Side-chain changes in a minibinder against a Carnobacterium acetyltransferase

The target was an acetyltransferase family protein from Carnobacterium, or possibly one domain of it: MNQISLKEVTKENIEDILQLQVKESQKSFVATTSKSLAYAYVSRDAVSPYGIYEEEQLIGYVSLIFDENDQMYNIWHFLIDAKYQGYGYGKKAMRAVMYNIREKAYGLTNTVALGVDLNNKLAIHLYEEFGFIDSGETDDDGELIMLCKI

The starting design was a 92-residue minibinder: SVITKATVYLFKDGEEIAEVKVYQDSEDGLFYVENDVADDKAIEYFEGFDTDKVYDTLKEAGEALGKVVSRNDLVVEGYGELFDEFYSYLNN

The two are predicted to dock like this:
Amino acid sequence: MNQISLKEVTKENIEDILQLQVKESQKSFVATTSKSLAYAYVSRDAVSPYGIYEEEQLIGYVSLIFDENDQMYNIWHFLIDAKYQGYGYGKKAMRAVMYNIREKAYGLTNTVALGVDLNNKLAIHLYEEFGFIDSGETDDDGELIMLCKI
Amino acid sequence: SVITKATVYLFKDGEEIAEVKVYQDSEDGLFYVENDVADDKAIEYFEGFDTDKVYDTLKEAGEALGKVVSRNDLVVEGYGELFDEFYSYLNN
């Protein structure tokens, strides 16, 4: 099994990251990587964008937030390129994301949050396997907020 | 919550190319099929397979994967509460 890693966005990989596409059905719900990178630029003290790789192959993208008000990590713009969706890469990528957060955790809390469409039953199941639980709350976009202690 | 009802292994020429899990949501009874390919080259076997589809019945899910199996002459093994029934729908 090839290992999944997170790599910072650089001059060398940004064009590949900009080419990542979600499925057509997801475009209204998932920010493009260009939009995500724009948010990361203006909030660069809190937002860290990454390419997700299997060896040298780019397969996805994630932006991670440390929310200073809540002292909480957020998994924000997490996407797997449409070519790789539905083939097990989401689980492998999430493992790498959680490892990255645990390696870089600081502050007074070890809580990680994410939002997920409540109709996305497989994603919810995946997150539960990683220890996320339903918080009972939704975010401003109407997504279910799930929380995990690390 | 979704519950695993079958775990299916797909082989080509004696090599495992994917593990497939069949889930059923305990609340609405709908079925999901989740593929876990052995490597990215195995994705091509699933050309035409709708990885986002939610199935009303186990039969529909089995027929959908059955097209992948028959098109590529794959060998199927597996286990689970509903595997024998699911397997019967994989065979044309």

The site centered on a target loop containing G86, Y87 and G88, flanked by Y84 and Y89. The binder's third strand and first helix lay against this segment. Its sheet also covered a helical patch at target K121, L122 and H125, and one of its loops reached target K23.

Every structure and binding verdict here came from computation rather than experiment. Each variant was built from, and compared with, the incumbent, the best design up to that point.

Predicted binding deteriorated after D39N. Binder D39, in a loop, had only grazed target Y89, yet with its charge removed the binder could not be placed reliably. So marginal a contact did not explain the loss.

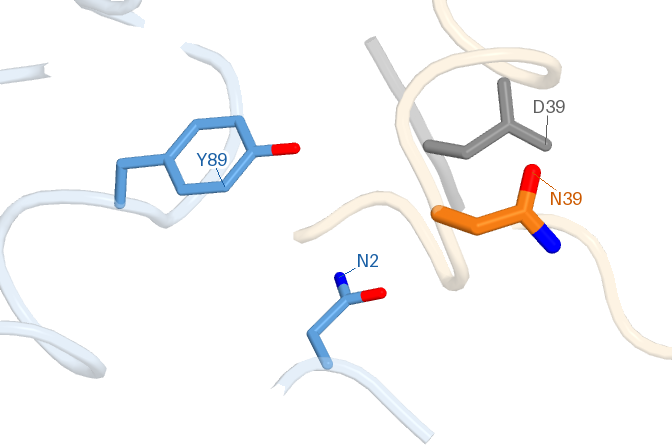
D39N is shown near target N2 and Y89, with the old side chain gray, the new one orange and the target residues blue. Only one of the repeated predictions is pictured each time, with dashes for its possible hydrogen bonds; the text follows the consensus of the predictions, so the two can differ.

With D25H swapped in, the design ended up a far weaker binder in the model. D25, on the binder's second strand, had packed against target K121 and formed a salt bridge with it. Histidine is bulkier and mostly neutral, so losing that charge pair may explain why no clear binding mode emerged.

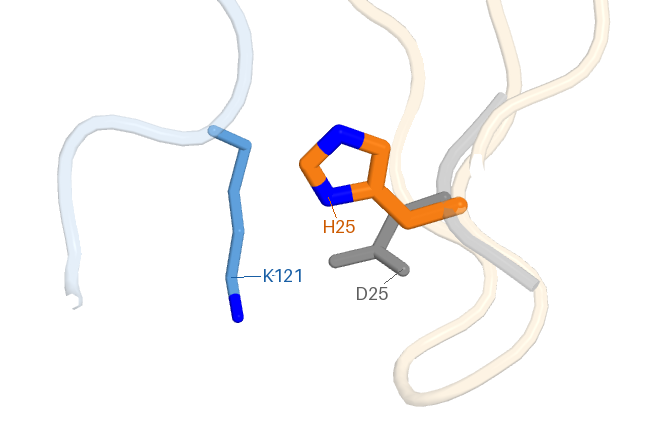
D25H is overlaid on the incumbent's pose beside target K121.

The predicted effect of E34D/D39N was weaker binding. Binder E34, on the third strand, had no steady partner, and D39 only brushed target Y89. The variant's placement was uncertain, and since D39N had been unfavorable alone, no separate cost could be assigned to shortening E34.

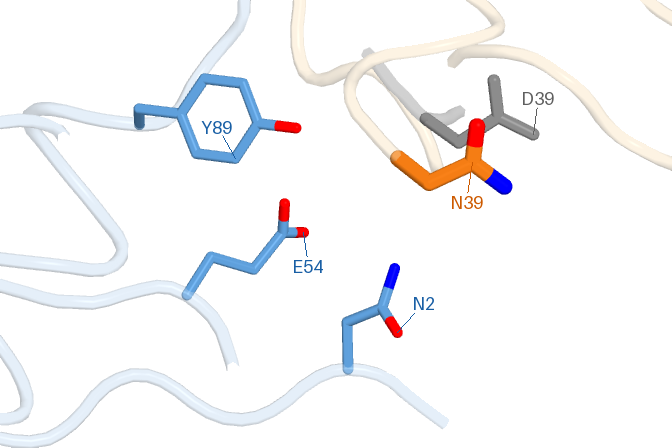
The D39N change of E34D/D39N is shown with target N2, E54 and Y89.

Compared with the incumbent, the binder carrying T51F showed a large loss of computed affinity. Binder T51, in a loop, had hydrogen-bonded to target K23 while resting against G86 and Y87. Phenylalanine lacks the hydroxyl and probably needed more room than this corner offered, although the resulting complex was too uncertain to confirm a clash.

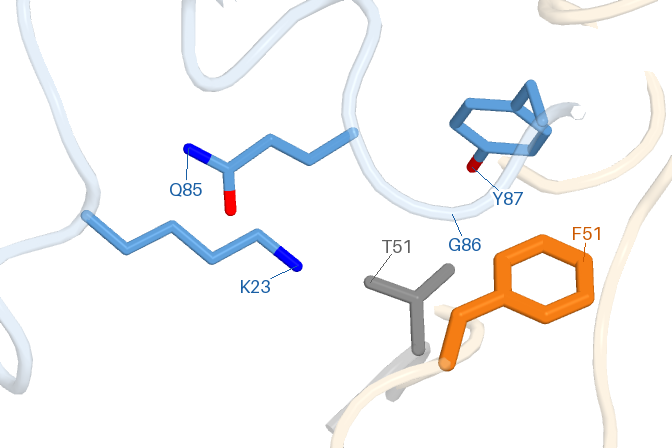
T51F is overlaid on the incumbent's pose among target K23, Q85, G86 and Y87.

The I43V/D52K variant looked like a long step backward in the prediction. I43, on the binder's first helix, had packed against target Y84 and Y87, while binder loop residue D52 formed a salt bridge with target K23. The changes trimmed a hydrophobic side chain and put a positive charge near a lysine. Either could have contributed to the loss of a well-defined complex.

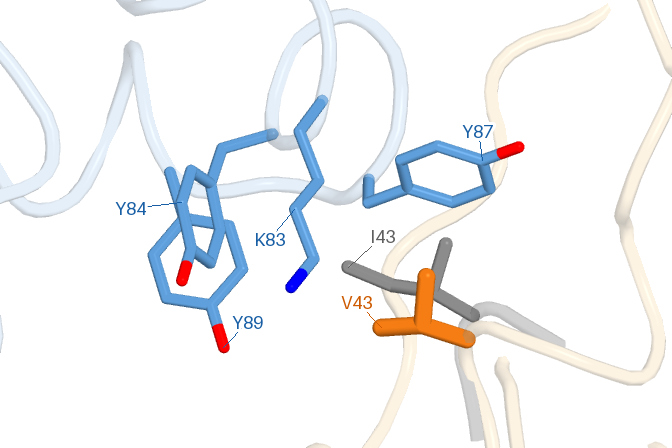
The I43V change is overlaid on the incumbent's pose with target K83, Y84, Y87 and Y89.

The I43A/T51E variant was predicted to bind the target far worse, and it found no dependable orientation. Alanine removed most of the side chain that had met target Y84 and Y87, while glutamate brought length and charge where threonine had fitted against G86 and Y87. Both changes affected the surroundings of the same tyrosine, and their costs could not be separated.

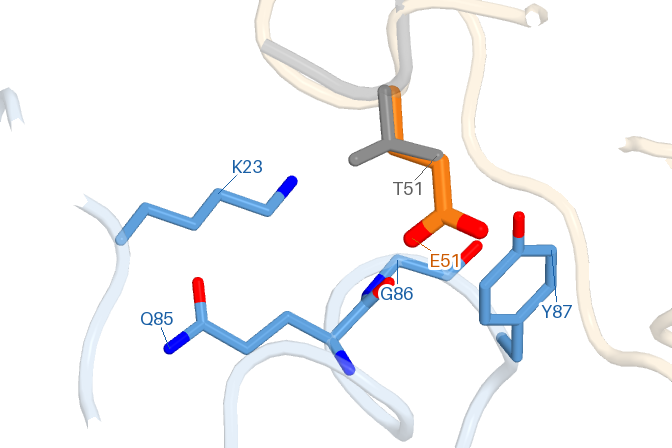
The T51E change is overlaid on the incumbent's pose near target K23, Q85, G86 and Y87.

Modelled binding deteriorated sharply after F46V. The ring of F46, on the binder's first helix, had rested against target Y87. Valine is also hydrophobic, but it was probably too short to reach the tyrosine and is less suited to a helix. The model no longer settled on a bound arrangement.

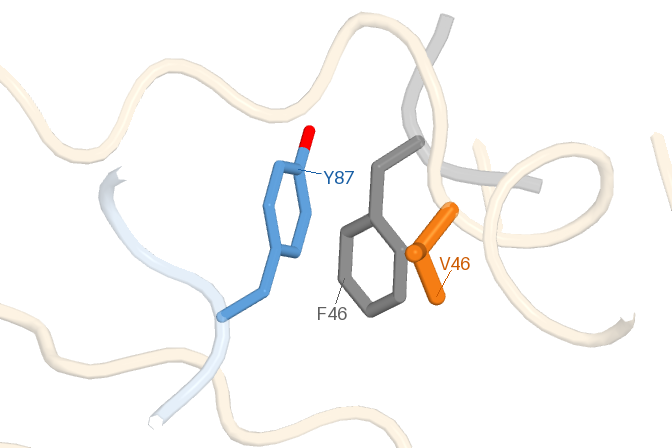
F46V is overlaid on the incumbent's pose beside target Y87.

With N35M swapped in, the design was expected to bind much like the incumbent. This third-strand residue lost its hydrogen bond to the backbone of target G86, but kept its packing against Y87 and its main-chain bond to G88. Elsewhere, binder Y23 lost contact with target L122 and H125, and binder D25 lost its salt bridge. Binder E34 paired with target K91 while approaching the like-charged E129. These shifts brought no net benefit, and the starting design remained the incumbent.

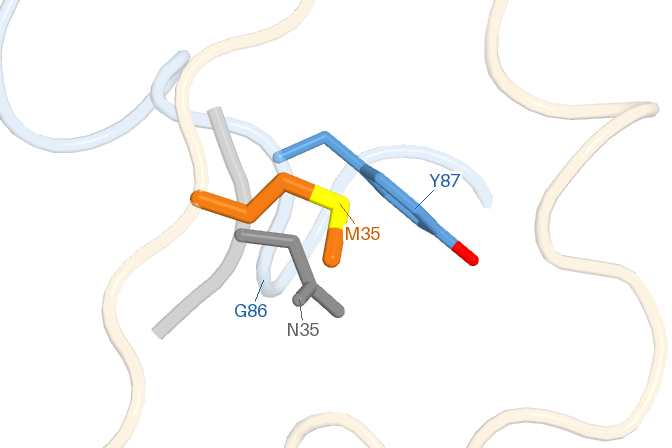
N35M is shown with target G86 and Y87.

The computed effect of I43W was much weaker binding. Isoleucine had fitted against target Y84 and Y87, whereas the tryptophan variant had no trustworthy placement. The large indole probably overfilled the space between the binder's helix and those rings.

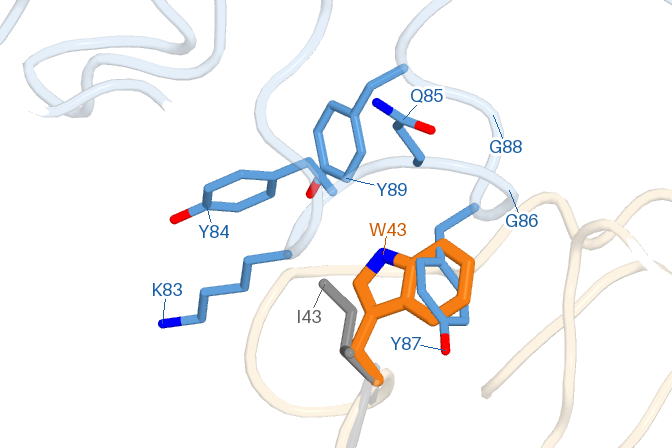
I43W is overlaid on the incumbent's pose along the target segment from K83 to Y89.

Relative to the incumbent, the binder carrying I43V alone showed a loss of predicted affinity, and its position became uncertain. Removing one methyl group presumably loosened the packing against target Y84 and Y87. With both smaller and larger residues disfavored, position 43 appeared to need a close fit. The milder loss than with I43V/D52K also suggested that D52K had carried its own cost.

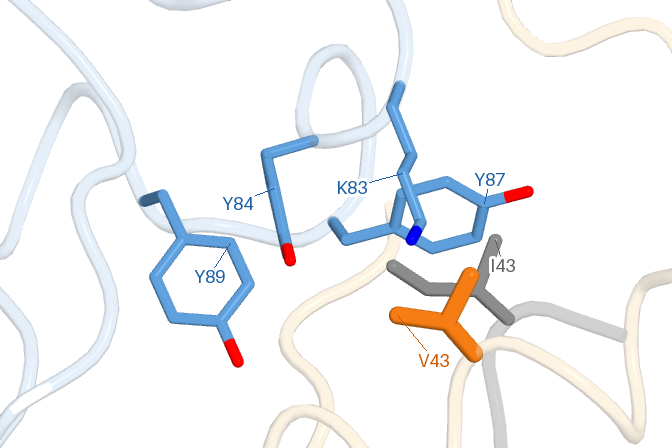
I43V is shown with target K83, Y84, Y87 and Y89.

The V2L/Y23L/D40E variant looked like a large improvement in the model. On the binder's first strand, V2 had touched only target H125, whereas L2 also reached K121 and L122. On the second strand, L23 kept the tyrosine's contact with target H125 but lost L122. On the first helix, E40 retained the backbone hydrogen bond to target Y89 and added packing and a hydrogen bond with Y84, despite lying near the like-charged E54.

Binder E34 also paired with target K91, close to E129, while binder N35 lost its contacts with target G86 and Y87. Longer reach at positions 2 and 40 plausibly explained the gain, but neither change was isolated. All three were carried into the new incumbent.

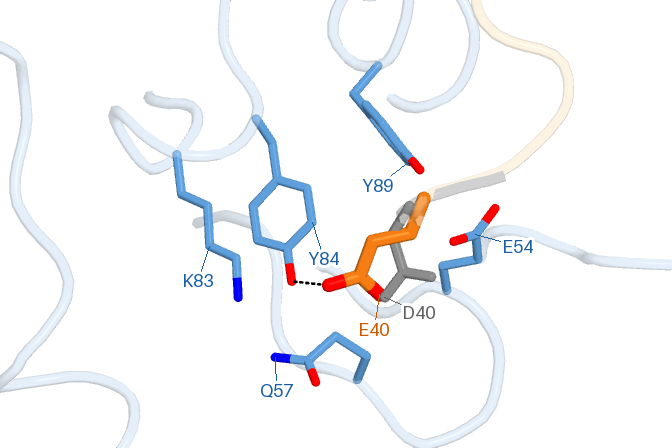
The D40E change is shown with target E54, Q57, K83, Y84 and Y89.

The N35D variant was predicted to bind far worse. Binder D35 kept the main-chain bond to target G88 and even picked up packing against Y87, while the salt bridge from binder E34 to target K91 disappeared. These contacts hardly explained so large a loss. Since neutral methionine had been tolerated, a negative charge beside the target loop's backbone was a possible cause.

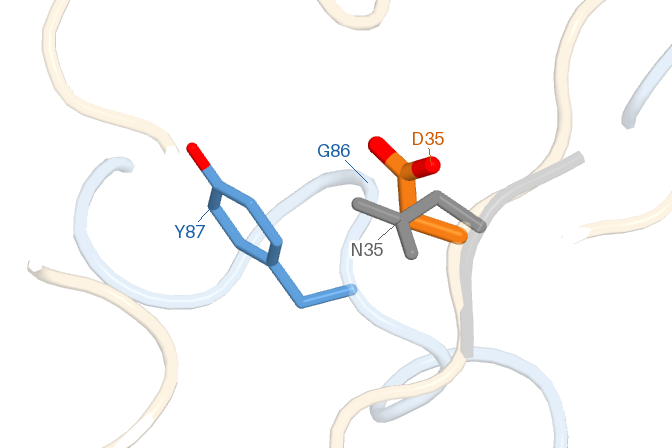
N35D is shown beside target G86 and Y87.

Predicted binding improved after L23Y, and this variant became the incumbent. The restored tyrosine spanned target L122 and H125, where leucine had reached only H125, suggesting that a broad ring covered the helical patch better. Binder E34 lost both its salt bridge to target K91 and its proximity to E129. The result implied that the earlier triple change had succeeded in spite of Y23L.

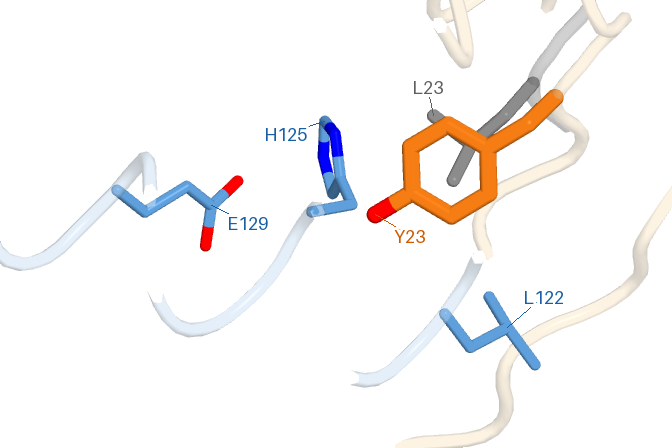
L23Y is shown with target L122, H125 and E129.

With L2F/A38Y swapped in, the design ended up a far weaker binder by computation. Binder F2 touched target K121, L122 and H125, just as leucine had. In a binder loop, Y38 reached target M1 where alanine had no steady partner, and binder D28 gained a salt bridge with target K121. The added contacts did not account for the loss, and neither change could be blamed alone.

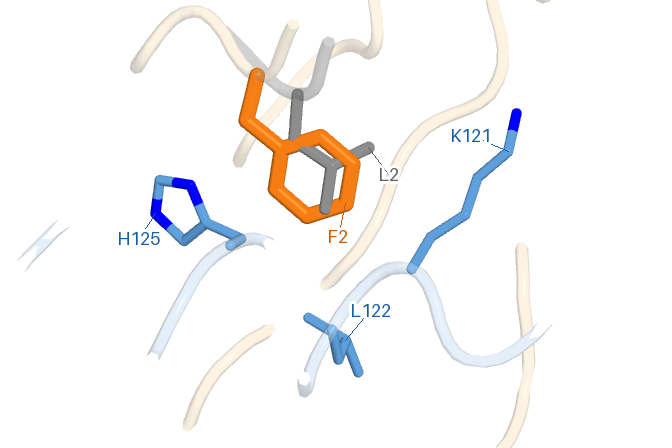
The L2F change is shown against target K121, L122 and H125.

The expected effect of D36P was much weaker binding, with no well-supported complex. Binder D36 had lain against target G88, between the third-strand residues that bonded to the target's main chain. Proline lacks an amide hydrogen and restricts backbone angles, so it may have distorted that pairing.

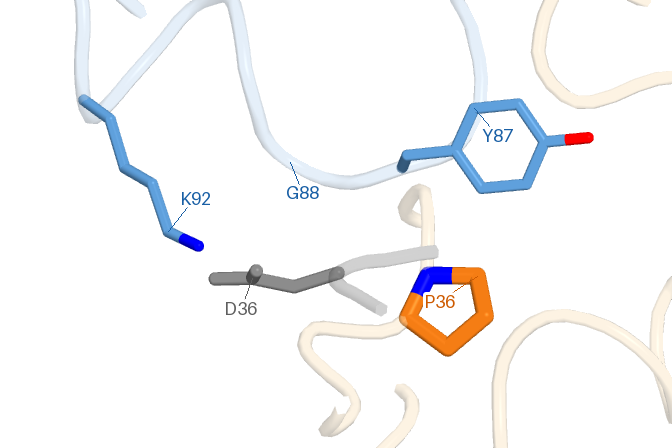
D36P is shown with target Y87, G88 and K92.

Against the incumbent, the binder carrying V37W showed a steep loss of modelled affinity. V37, on the third strand, had packed against target Y87 and shared a main-chain hydrogen bond with it. Tryptophan gave up both and touched target M1 instead. Binder Y32 and D36 also lost their packing against target K121 and G88, respectively, and binder E40 lost its hydrogen bond to target Y84. New polar contacts from binder L2, N35 and D36 did not compensate, suggesting that the bulky ring had displaced the strand.

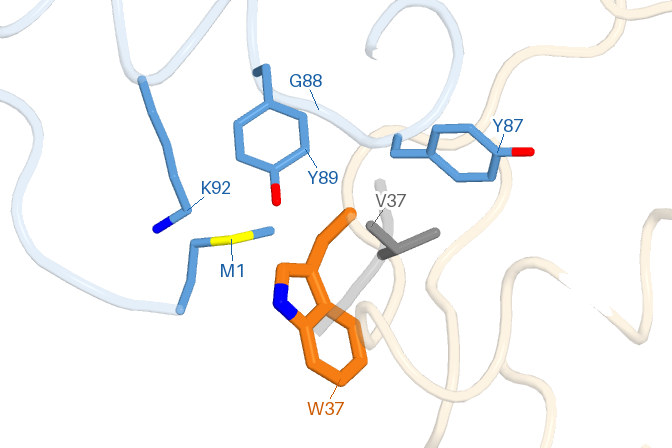
V37W is shown with target M1, Y87, G88, Y89 and K92.

The D39N/E40R variant looked like an improvement in predicted binding and became the incumbent. Binder E40 had formed a salt bridge with target K83 and a hydrogen bond with Y84, but sat near the negative E54. Arginine traded those bonds for a salt bridge with E54 and a hydrogen bond to its backbone. It also packed along target E54, Q57, Y84 and Y89 and kept the backbone bond to Y89.

Binder N39 merely skimmed target N2 and Y89, and D39N had been unfavorable in the starting design. Arginine's charge and reach therefore offered a plausible explanation, although E40R was never tested alone.

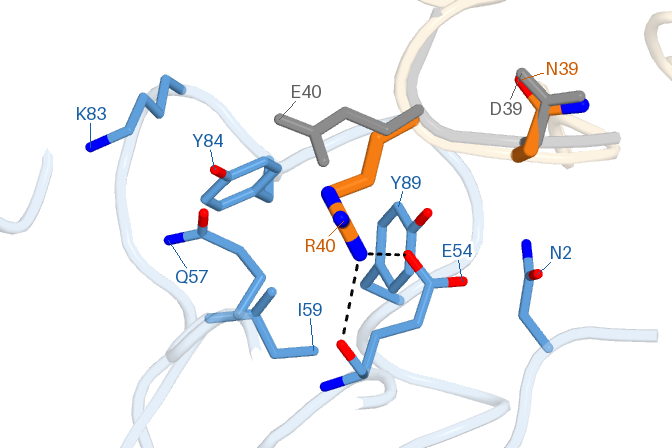
D39N/E40R is shown with target residues including N2, E54, Q57, Y84 and Y89.

The N35P variant was predicted to bind about as well as the incumbent and was not retained. Proline preserved the packing against target Y87 and the main-chain bond to G88, presumably through its carbonyl oxygen. Binder L2 and R40 gained backbone hydrogen bonds to target H125 and E54, respectively, and binder V37 reached target Y89, without net benefit. The backbone apparently accommodated proline here, unlike at position 36.

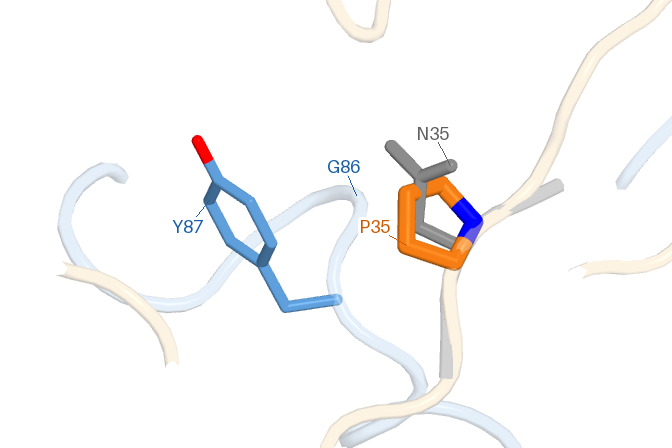
N35P is shown next to target G86 and Y87.

The best design overall carried V2L/D39N/D40R relative to the start and was predicted to bind far better, with a confidently modelled interface: SLITKATVYLFKDGEEIAEVKVYQDSEDGLFYVENDVANRKAIEYFEGFDTDKVYDTLKEAGEALGKVVSRNDLVVEGYGELFDEFYSYLNN

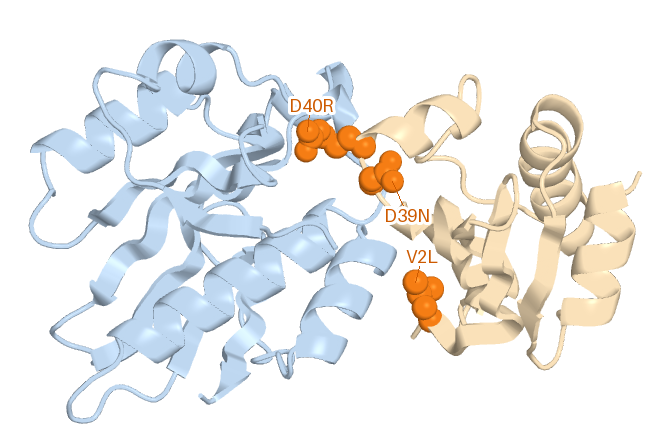
The final complex is shown with the target pale blue, the binder pale orange and the side chains that differ from the start as orange spheres.

The predictions favored a binder that fitted closely around target Y87. Binder positions 35 and 37 paired with the target's main chain, while V37, I43, aromatic F46 and small, polar T51 surrounded the ring. At the helical patch, they favored leucine at binder position 2 and tyrosine at 23, alongside Y32. Complementary charges bordered these contacts, with binder D25, D36 and D52 facing target K121, K92 and K23, respectively, and binder R40, introduced together with N39, facing target E54.

The binder changes to avoid, by the same predictions, were large aromatics at 37, 43 or 51, smaller side chains at 43 or 46, aspartate at 35, proline at 36, and loss of the acid at 25 or, probably, 52. Matching size and charge to each part of the site appeared to matter more than simply adding contacts.